# Side-chain requirements of a nanobody interface with a Pseudodesulfovibrio Hpt protein

The surface that this nanobody covers on the Hpt protein of Pseudodesulfovibrio is largely helical, bordered by a strand near the amino terminus and by short stretches of loop. It mixes hydrophobic side chains and small residues with aspartates and several arginines.

Target sequence: MKRFQVMIDADLQPILPRYFEIRWEELRQMEEAAGKGDGEMLRTLGHRLKGTGSSYGFRRLTELGAAIEDAGQAVDIKGAAGLIAEVRQYLEHVDIIFGSQD

Starting nanobody (VHH), 119 residues: EVQLVESGGGLVQAGGSLRLFCAASGFTLSDTLIAWLRQAPGKRREWVALIDADGETEYAKSVKDRFTISRDNAKNTVSLQMNSLKPEDTAIYFCAKLMVSGYSSRLSWGQGTQVTVSS

This is the structural model for those sequences.
Amino acid sequence: MKRFQVMIDADLQPILPRYFEIRWEELRQMEEAAGKGDGEMLRTLGHRLKGTGSSYGFRRLTELGAAIEDAGQAVDIKGAAGLIAEVRQYLEHVDIIFGSQD
Amino acid sequence: EVQLVESGGGLVQAGGSLRLFCAASGFTLSDTLIAWLRQAPGKRREWVALIDADGETEYAKSVKDRFTISRDNAKNTVSLQMNSLKPEDTAIYFCAKLMVSGYSSRLSWGQGTQVTVSS
């Protein structure tokens, strides 16, 4: 079982449940867009995932968002679907460590 | 150097309104997540509202529909409009920027502005 560890300032702990709730909804939207072959929506959702990943410091989400944005721009629906599956795996297995070097 | 300065706090009667401002220097607010948090005496800090780099907003349940966060890119400021204020909204309000480094993140805080809601 693969886990993705990220260290987050403890003061952000109250925000994170909402942050991930939104990411799960966006994942559902990505899956829907891929099923419809909607490259423009994939580009938009990928861009948003990239931005929120970098804003919150989730490097893997940033990388996946950028790749999904590129796949949507290119109308590479099959490539996007694979990347979306990786987003789901990340959200299911990310572990958040709060605090710092204690 | 990155600095955040809050303003607009004060004393207001219950049911009243205030608008808080967060001004940034040393970075562009539209490129980052900005949050408002608050801390009442003897209580832990709690988040109130946030706006991310894409302009998406979220609110704590206790303030939803009463508070509105917005960003003015031309002025490089974020504001928090607070309506229908209640005594339990009394707190020091902080504007915070999320600083990201590698696999970790840390909030960088302004000095805070006091909001006092009298009954």

Every structure and every effect on binding reported here comes from computation rather than experiment. Each design makes one substitution in the binder and is compared with the best design so far, initially the starting sequence.

## 1. Design p.Glu56Asp

For p.Glu56Asp, the predicted consequence for complex formation is a loss. Glu56, in CDR2, lies at the edge of contact with target Arg48, whereas the aspartate variant cannot be placed reliably. Since the charge is conserved, the shorter reach may be responsible.

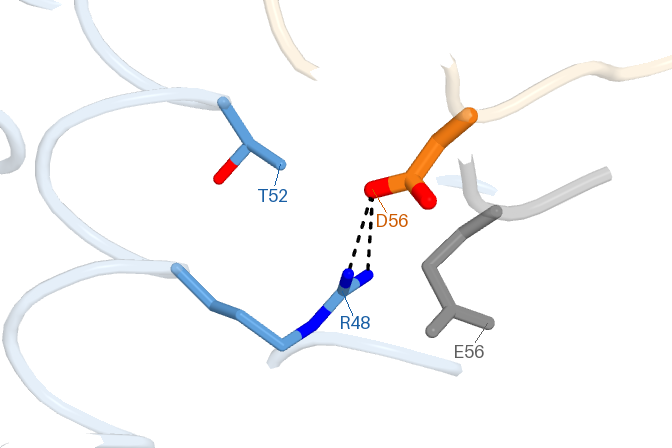
The p.Glu56Asp site, with the old side chain in gray, the new one in orange, and target Arg48 and Thr52 in blue. Each close-up shows one of several predicted models, with close polar atoms joined by dashes; some don't hold up in repeat predictions, and the text doesn't count them.

## 2. Design p.Leu33Ser

With p.Leu33Ser, the binder is predicted to hold the target far more loosely. Leu33, in CDR1, rests against target Ser55 and Tyr56, and with serine no dependable complex emerges. A small hydroxyl-bearing side chain probably cannot replace the nonpolar surface that leucine offers the aromatic ring.

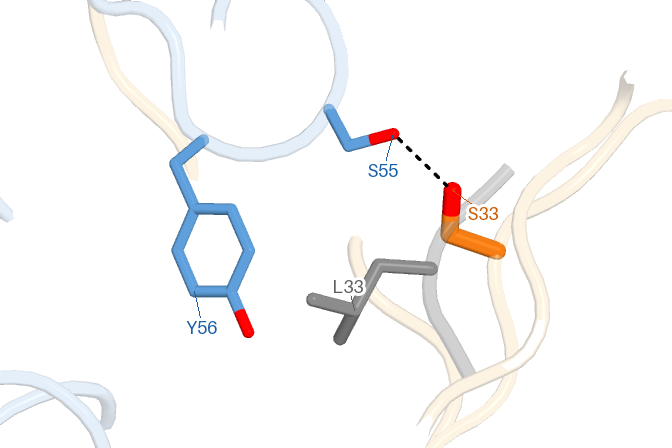
The p.Leu33Ser site with target Ser55 and Tyr56.

## 3. Design p.Leu98Val

The p.Leu98Val variant seems, in the model, to bind about as strongly as the best design so far and is not retained. Leu98, in CDR3, sits against target Leu12 and Tyr56, while valine only grazes target Leu12 and Ser55. A new hydrogen bond from binder Ser105 to the backbone of target Tyr56 may offset the looser fit.

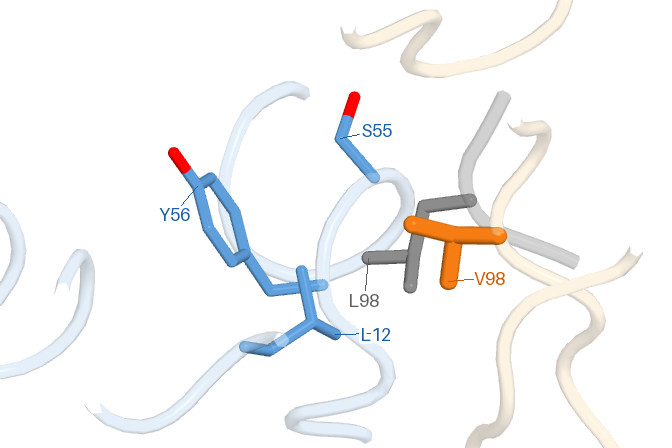
The p.Leu98Val site with target Leu12, Ser55 and Tyr56.

## 4. Design p.Glu58Val

The substitution p.Glu58Val is expected to render the binder less potent at binding. Glu58, in CDR2, forms a salt bridge with target Arg18, and the valine variant has an uncertain orientation. Valine cannot pair with arginine's positive charge, which plausibly explains the decline.

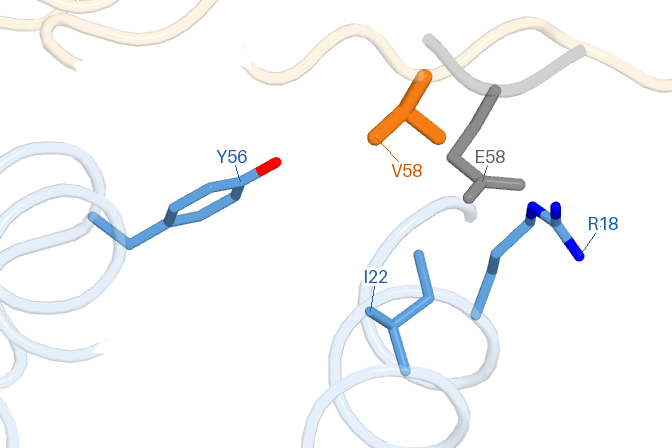
The p.Glu58Val site with target Arg18, Ile22 and Tyr56.

## 5. Design p.Thr32Met

Within CDR1, p.Thr32Met strongly disfavors predicted binding. Thr32 has no persistent contact with the target, yet methionine leaves the complex without a credible arrangement. Lost contacts do not explain this, although a longer side chain might disturb the loop that carries binder Leu33.

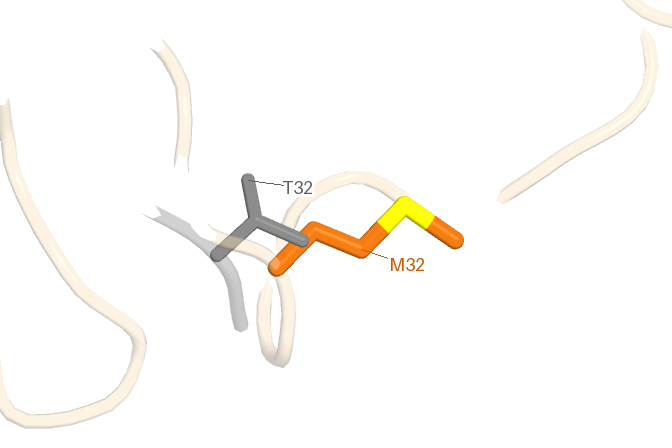
The p.Thr32Met site, with no target residue near enough to be drawn.

## 6. Design p.Leu98Glu

The computed consequence of p.Leu98Glu is a large loss in binding. Leucine lies against target Leu12 and Tyr56, and the glutamate variant finds no trustworthy placement. Because valine is tolerated here, the likely cause is the cost of burying a charge among hydrophobic groups.

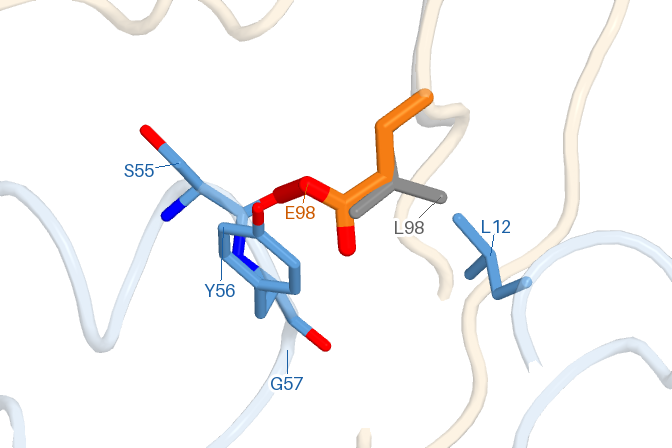
The p.Leu98Glu site with target Leu12, Ser55, Tyr56 and Gly57.

## 7. Design p.Gly102Leu

With p.Gly102Leu, predicted binding is much like that of the best design so far, and glycine stays. This CDR3 position exchanges a glancing contact with target Gly57 for one with target Arg59, while binder Ser105 gains a hydrogen bond to the backbone of target Tyr56. The added side chain apparently buries too little surface to matter.

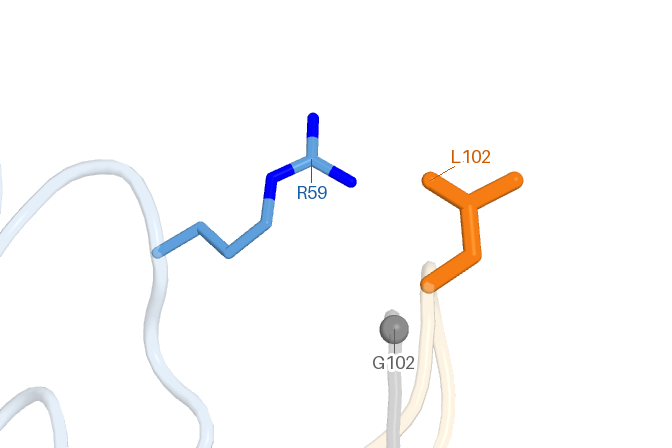
The p.Gly102Leu site with target Arg59.

## 8. Design p.Arg106Lys

The p.Arg106Lys variant appears about equal in computed affinity and is not carried forward. Arg106, in CDR3, skims target Asp9, whereas lysine hydrogen-bonds to the backbone of target Ser100 and leans on target Gln101. These partners lie near the end of the chain, where flexibility may make contacts worth little.

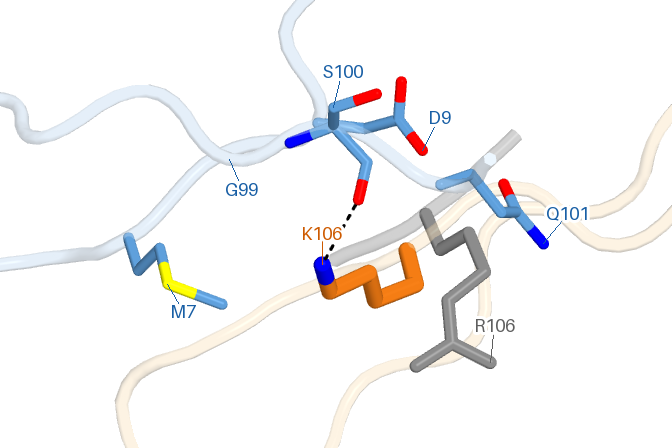
The p.Arg106Lys site with target Met7, Asp9, Ser100 and Gln101.

## 9. Design p.Leu107Val

The substitution p.Leu107Val is predicted to make the binder far weaker. Leu107, in CDR3, hydrogen-bonds through its backbone to target Asp9 and nestles against target Leu12; with valine, the binding mode is unresolved. Shorter and branched nearer the main chain, valine may both miss the hydrophobic contact and distort the backbone.

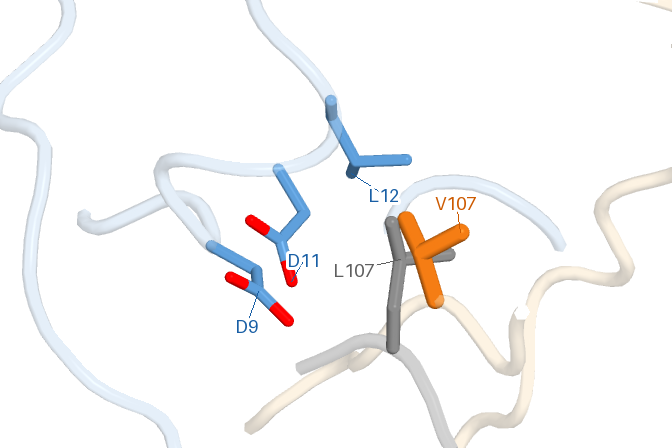
The p.Leu107Val site with target Asp9, Asp11 and Leu12.

## 10. Design p.Thr32Gly

Within CDR1, p.Thr32Gly favors predicted binding, and this variant becomes the best design so far. Where threonine has no lasting contact, glycine brushes target Ser55, and binder Ser105 gains a hydrogen bond to the backbone of target Met7. Together with the methionine result, this suggests that less bulk or more backbone freedom lets the loop settle against the target.

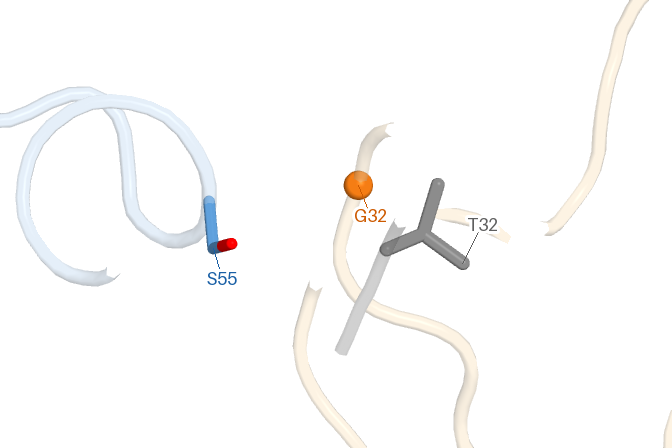
The p.Thr32Gly site with target Ser55.

## 11. Design p.Gly102Phe

For p.Gly102Phe, the model shows no appreciable difference in complex formation, so glycine remains. Its faint contacts with target Gly57 and Arg59 give way to a ring with no steady partner. Binder Tyr103 and Ser105 each lose a hydrogen bond to the backbone of target Met7, while Ser105 gains one to that of target Tyr56, perhaps in partial compensation.

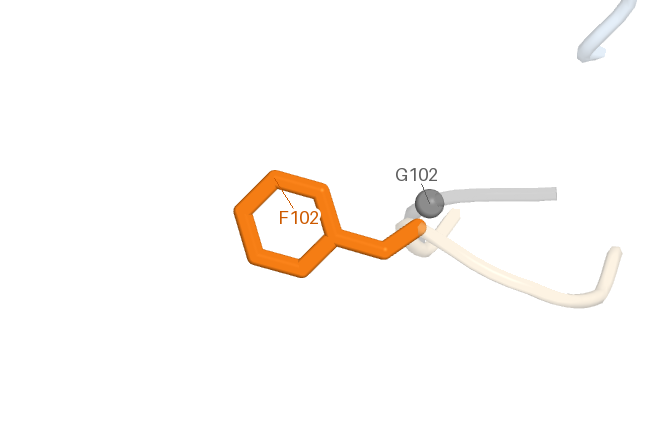
The p.Gly102Phe site, with no target residue close enough to be shown.

## 12. Design p.Val100Tyr

With p.Val100Tyr, the binder is expected to attach far more loosely. Val100, in CDR3, fits against target Gly57, and the tyrosine variant yields no convincing complex. Glycine allows a close approach to the target backbone, probably leaving too little room for an aromatic ring.

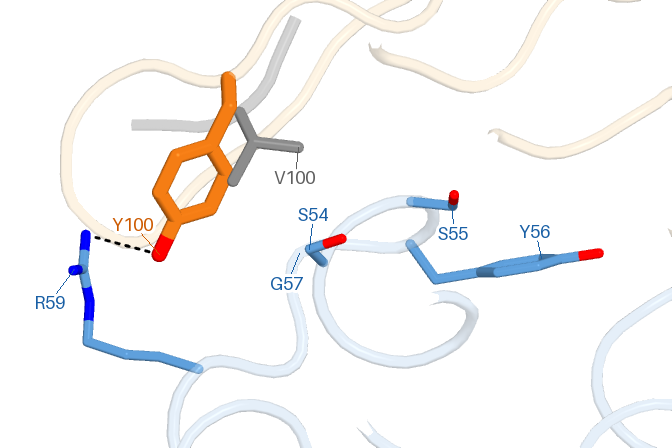
The p.Val100Tyr site with target Ser54, Ser55, Tyr56, Gly57 and Arg59.

## 13. Design p.Leu33His

The p.Leu33His variant seems, by computation, to bind much less strongly than the best design so far. Leucine's contacts with target Ser55 and Tyr56 give way to a doubtful placement of the binder. Histidine is nearer leucine in size than serine is, so bulk alone appears insufficient when the side chain is flat and polar.

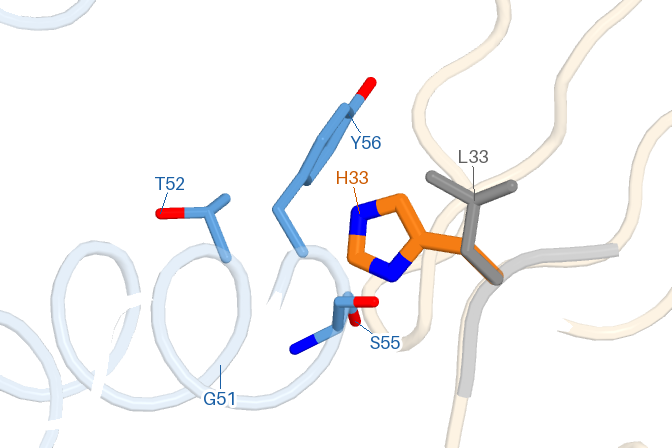
The p.Leu33His variant laid onto the earlier design's pose, with target Gly51, Thr52, Ser55 and Tyr56.

## 14. Design p.Tyr103Asp

The substitution p.Tyr103Asp is predicted to render the binder more potent and is carried forward with Gly32. Tyr103, in CDR3, lies against target Arg59 and shares a backbone hydrogen bond with target Met7. Aspartate keeps both interactions, contacts target Val6, and adds a salt bridge with Arg59 and a hydrogen bond to its backbone. Charge complementarity is the likeliest source of the gain.

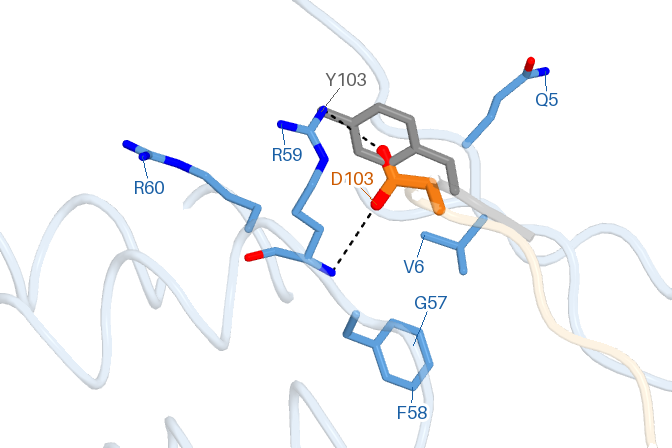
The p.Tyr103Asp site with target Gln5, Val6, Arg59 and Arg60.

## 15. Design p.Glu56His

Within CDR2, p.Glu56His has a roughly neutral influence on modelled binding, and glutamate is kept. Histidine rests against target Arg48, which glutamate only just reaches. Given the loss with aspartate, reach may matter more here than negative charge.

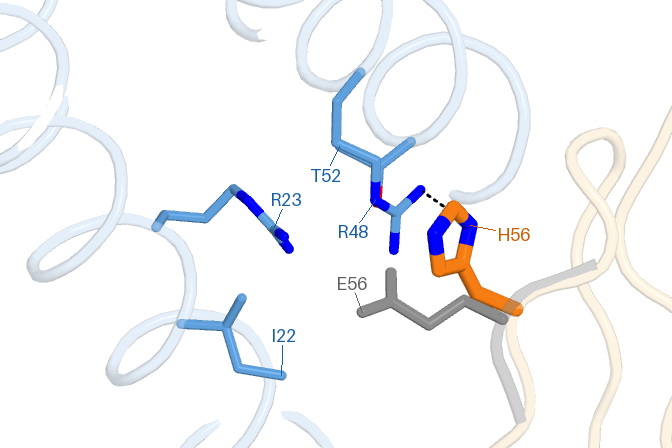
The p.Glu56His site with target Ile22, Arg23, Arg48 and Thr52.

## 16. Design p.Leu33Glu

For p.Leu33Glu, the predicted consequence is a large loss of affinity. Leucine covers target Ser55 and Tyr56, but the glutamate variant cannot be positioned with confidence. A carboxylate would presumably shed water here without finding a countercharge, consistent with the results for other polar replacements.

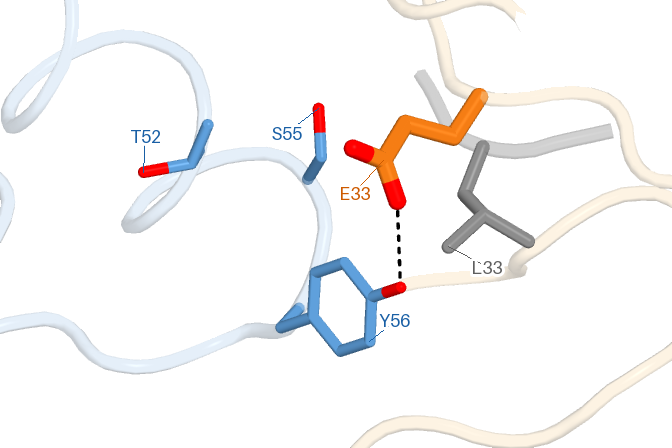
The p.Leu33Glu site with target Thr52, Ser55 and Tyr56.

## 17. Design p.Asp54Leu

With p.Asp54Leu, the binder is predicted to bind more tightly, and Leu54 joins Gly32 and Asp103 in the best design so far. Asp54, in CDR2, only skirts target His47, Arg48, Gly51 and Thr52, whereas leucine settles onto Arg48 and Gly51. Despite the nearby positive charge, the arginine's aliphatic stem and the helix surface exposed at glycine seem to suit a nonpolar partner.

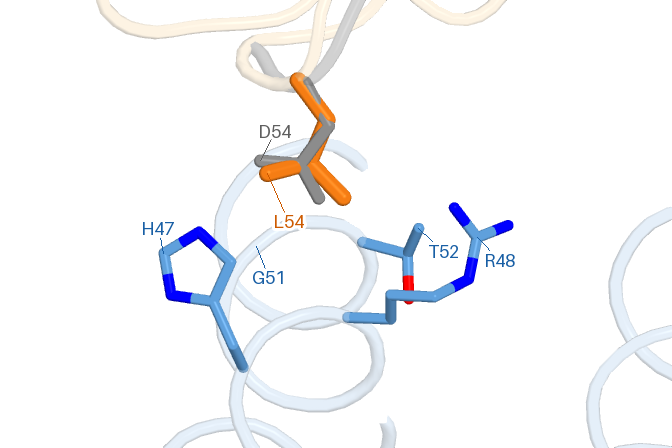
The p.Asp54Leu site with target His47, Arg48, Gly51 and Thr52.

## 18. Design p.Leu50Phe

The p.Leu50Phe variant appears in the model to bind far less strongly. Both leucine and phenylalanine at this CDR2 position lie against target Ile15, so the contacts do not explain the result. Crowding by the larger, rigid ring is one possibility.

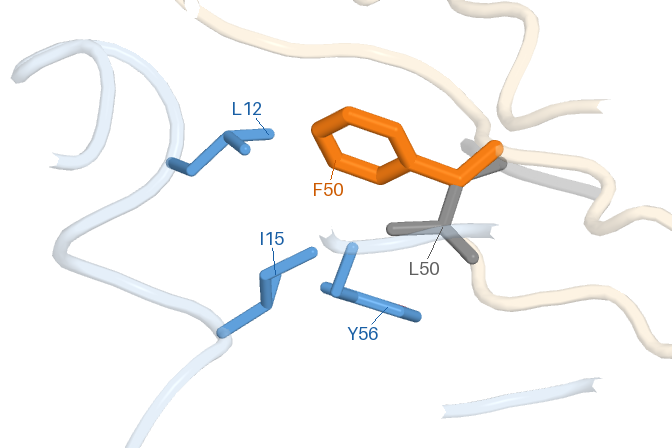
The p.Leu50Phe site with target Leu12, Ile15 and Tyr56.

## 19. Design p.Leu33Tyr

The substitution p.Leu33Tyr is expected to leave the binder far less potent. Tyrosine preserves leucine's contacts with target Ser55 and Tyr56, reaches target Leu12 and hydrogen-bonds to Tyr56, but binder Asp103 loses contact with target Val6. The larger, more polar side chain may shift the binder, at a cost that the added contacts do not repay.

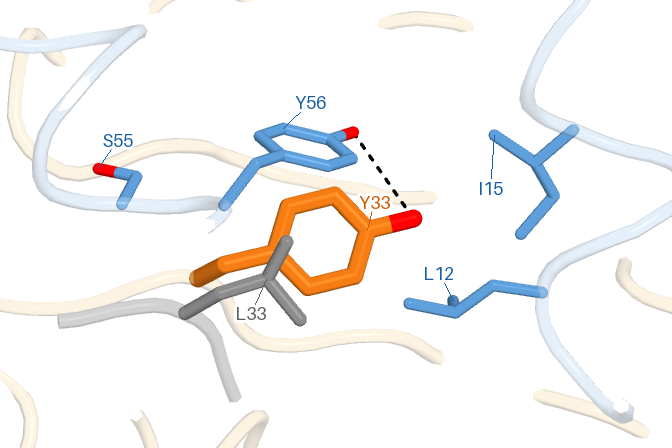
The p.Leu33Tyr site with target Leu12, Ile15, Ser55 and Tyr56.

## The final design and the preferences of the target

The best design overall is design 17, which combines p.Thr32Gly, p.Asp54Leu and p.Tyr103Asp. It ranks far above the start in predicted binding, and its interface is modelled with confidence.

Final sequence: EVQLVESGGGLVQAGGSLRLFCAASGFTLSDGLIAWLRQAPGKRREWVALIDALGETEYAKSVKDRFTISRDNAKNTVSLQMNSLKPEDTAIYFCAKLMVSGDSSRLSWGQGTQVTVSS

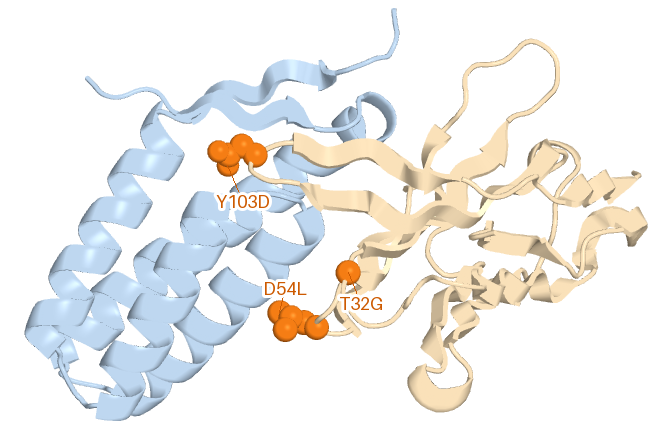
The whole final complex, with the target in pale blue, the binder in pale orange and the side chains that differ from the start as orange spheres.

The predictions favor a center of closely fitted aliphatic side chains. Binder Leu33 meets target Ser55 and Tyr56, Leu50 meets target Ile15, Val100 meets target Gly57, and Leu98, where valine also serves, meets target Leu12 and Tyr56. Leucine is also preferred to aspartate at binder position 54 and to valine at 107, while glycine is the best residue tried at 32.

Around this center, the predictions favor acidic residues that reach arginines, with binder Glu58 paired to target Arg18 and Asp103 to target Arg59. Binder Glu56 also bridges to target Arg48 in the final model, although histidine does about as well in an earlier background. The CDR3 backbone hydrogen-bonds to target Met7 and Asp9. In the framework, which no substitution tests, Arg45 pairs with target Asp11 and Trp47 covers target Ile15.

The changes tried at binder positions 102 and 106 make little difference. What the predictions disfavor is polar or aromatic replacement at binder position 33, negative charge at 98, shortening at 56 or 107, removal of the acid at 58, and added bulk at 32, 50 or 100.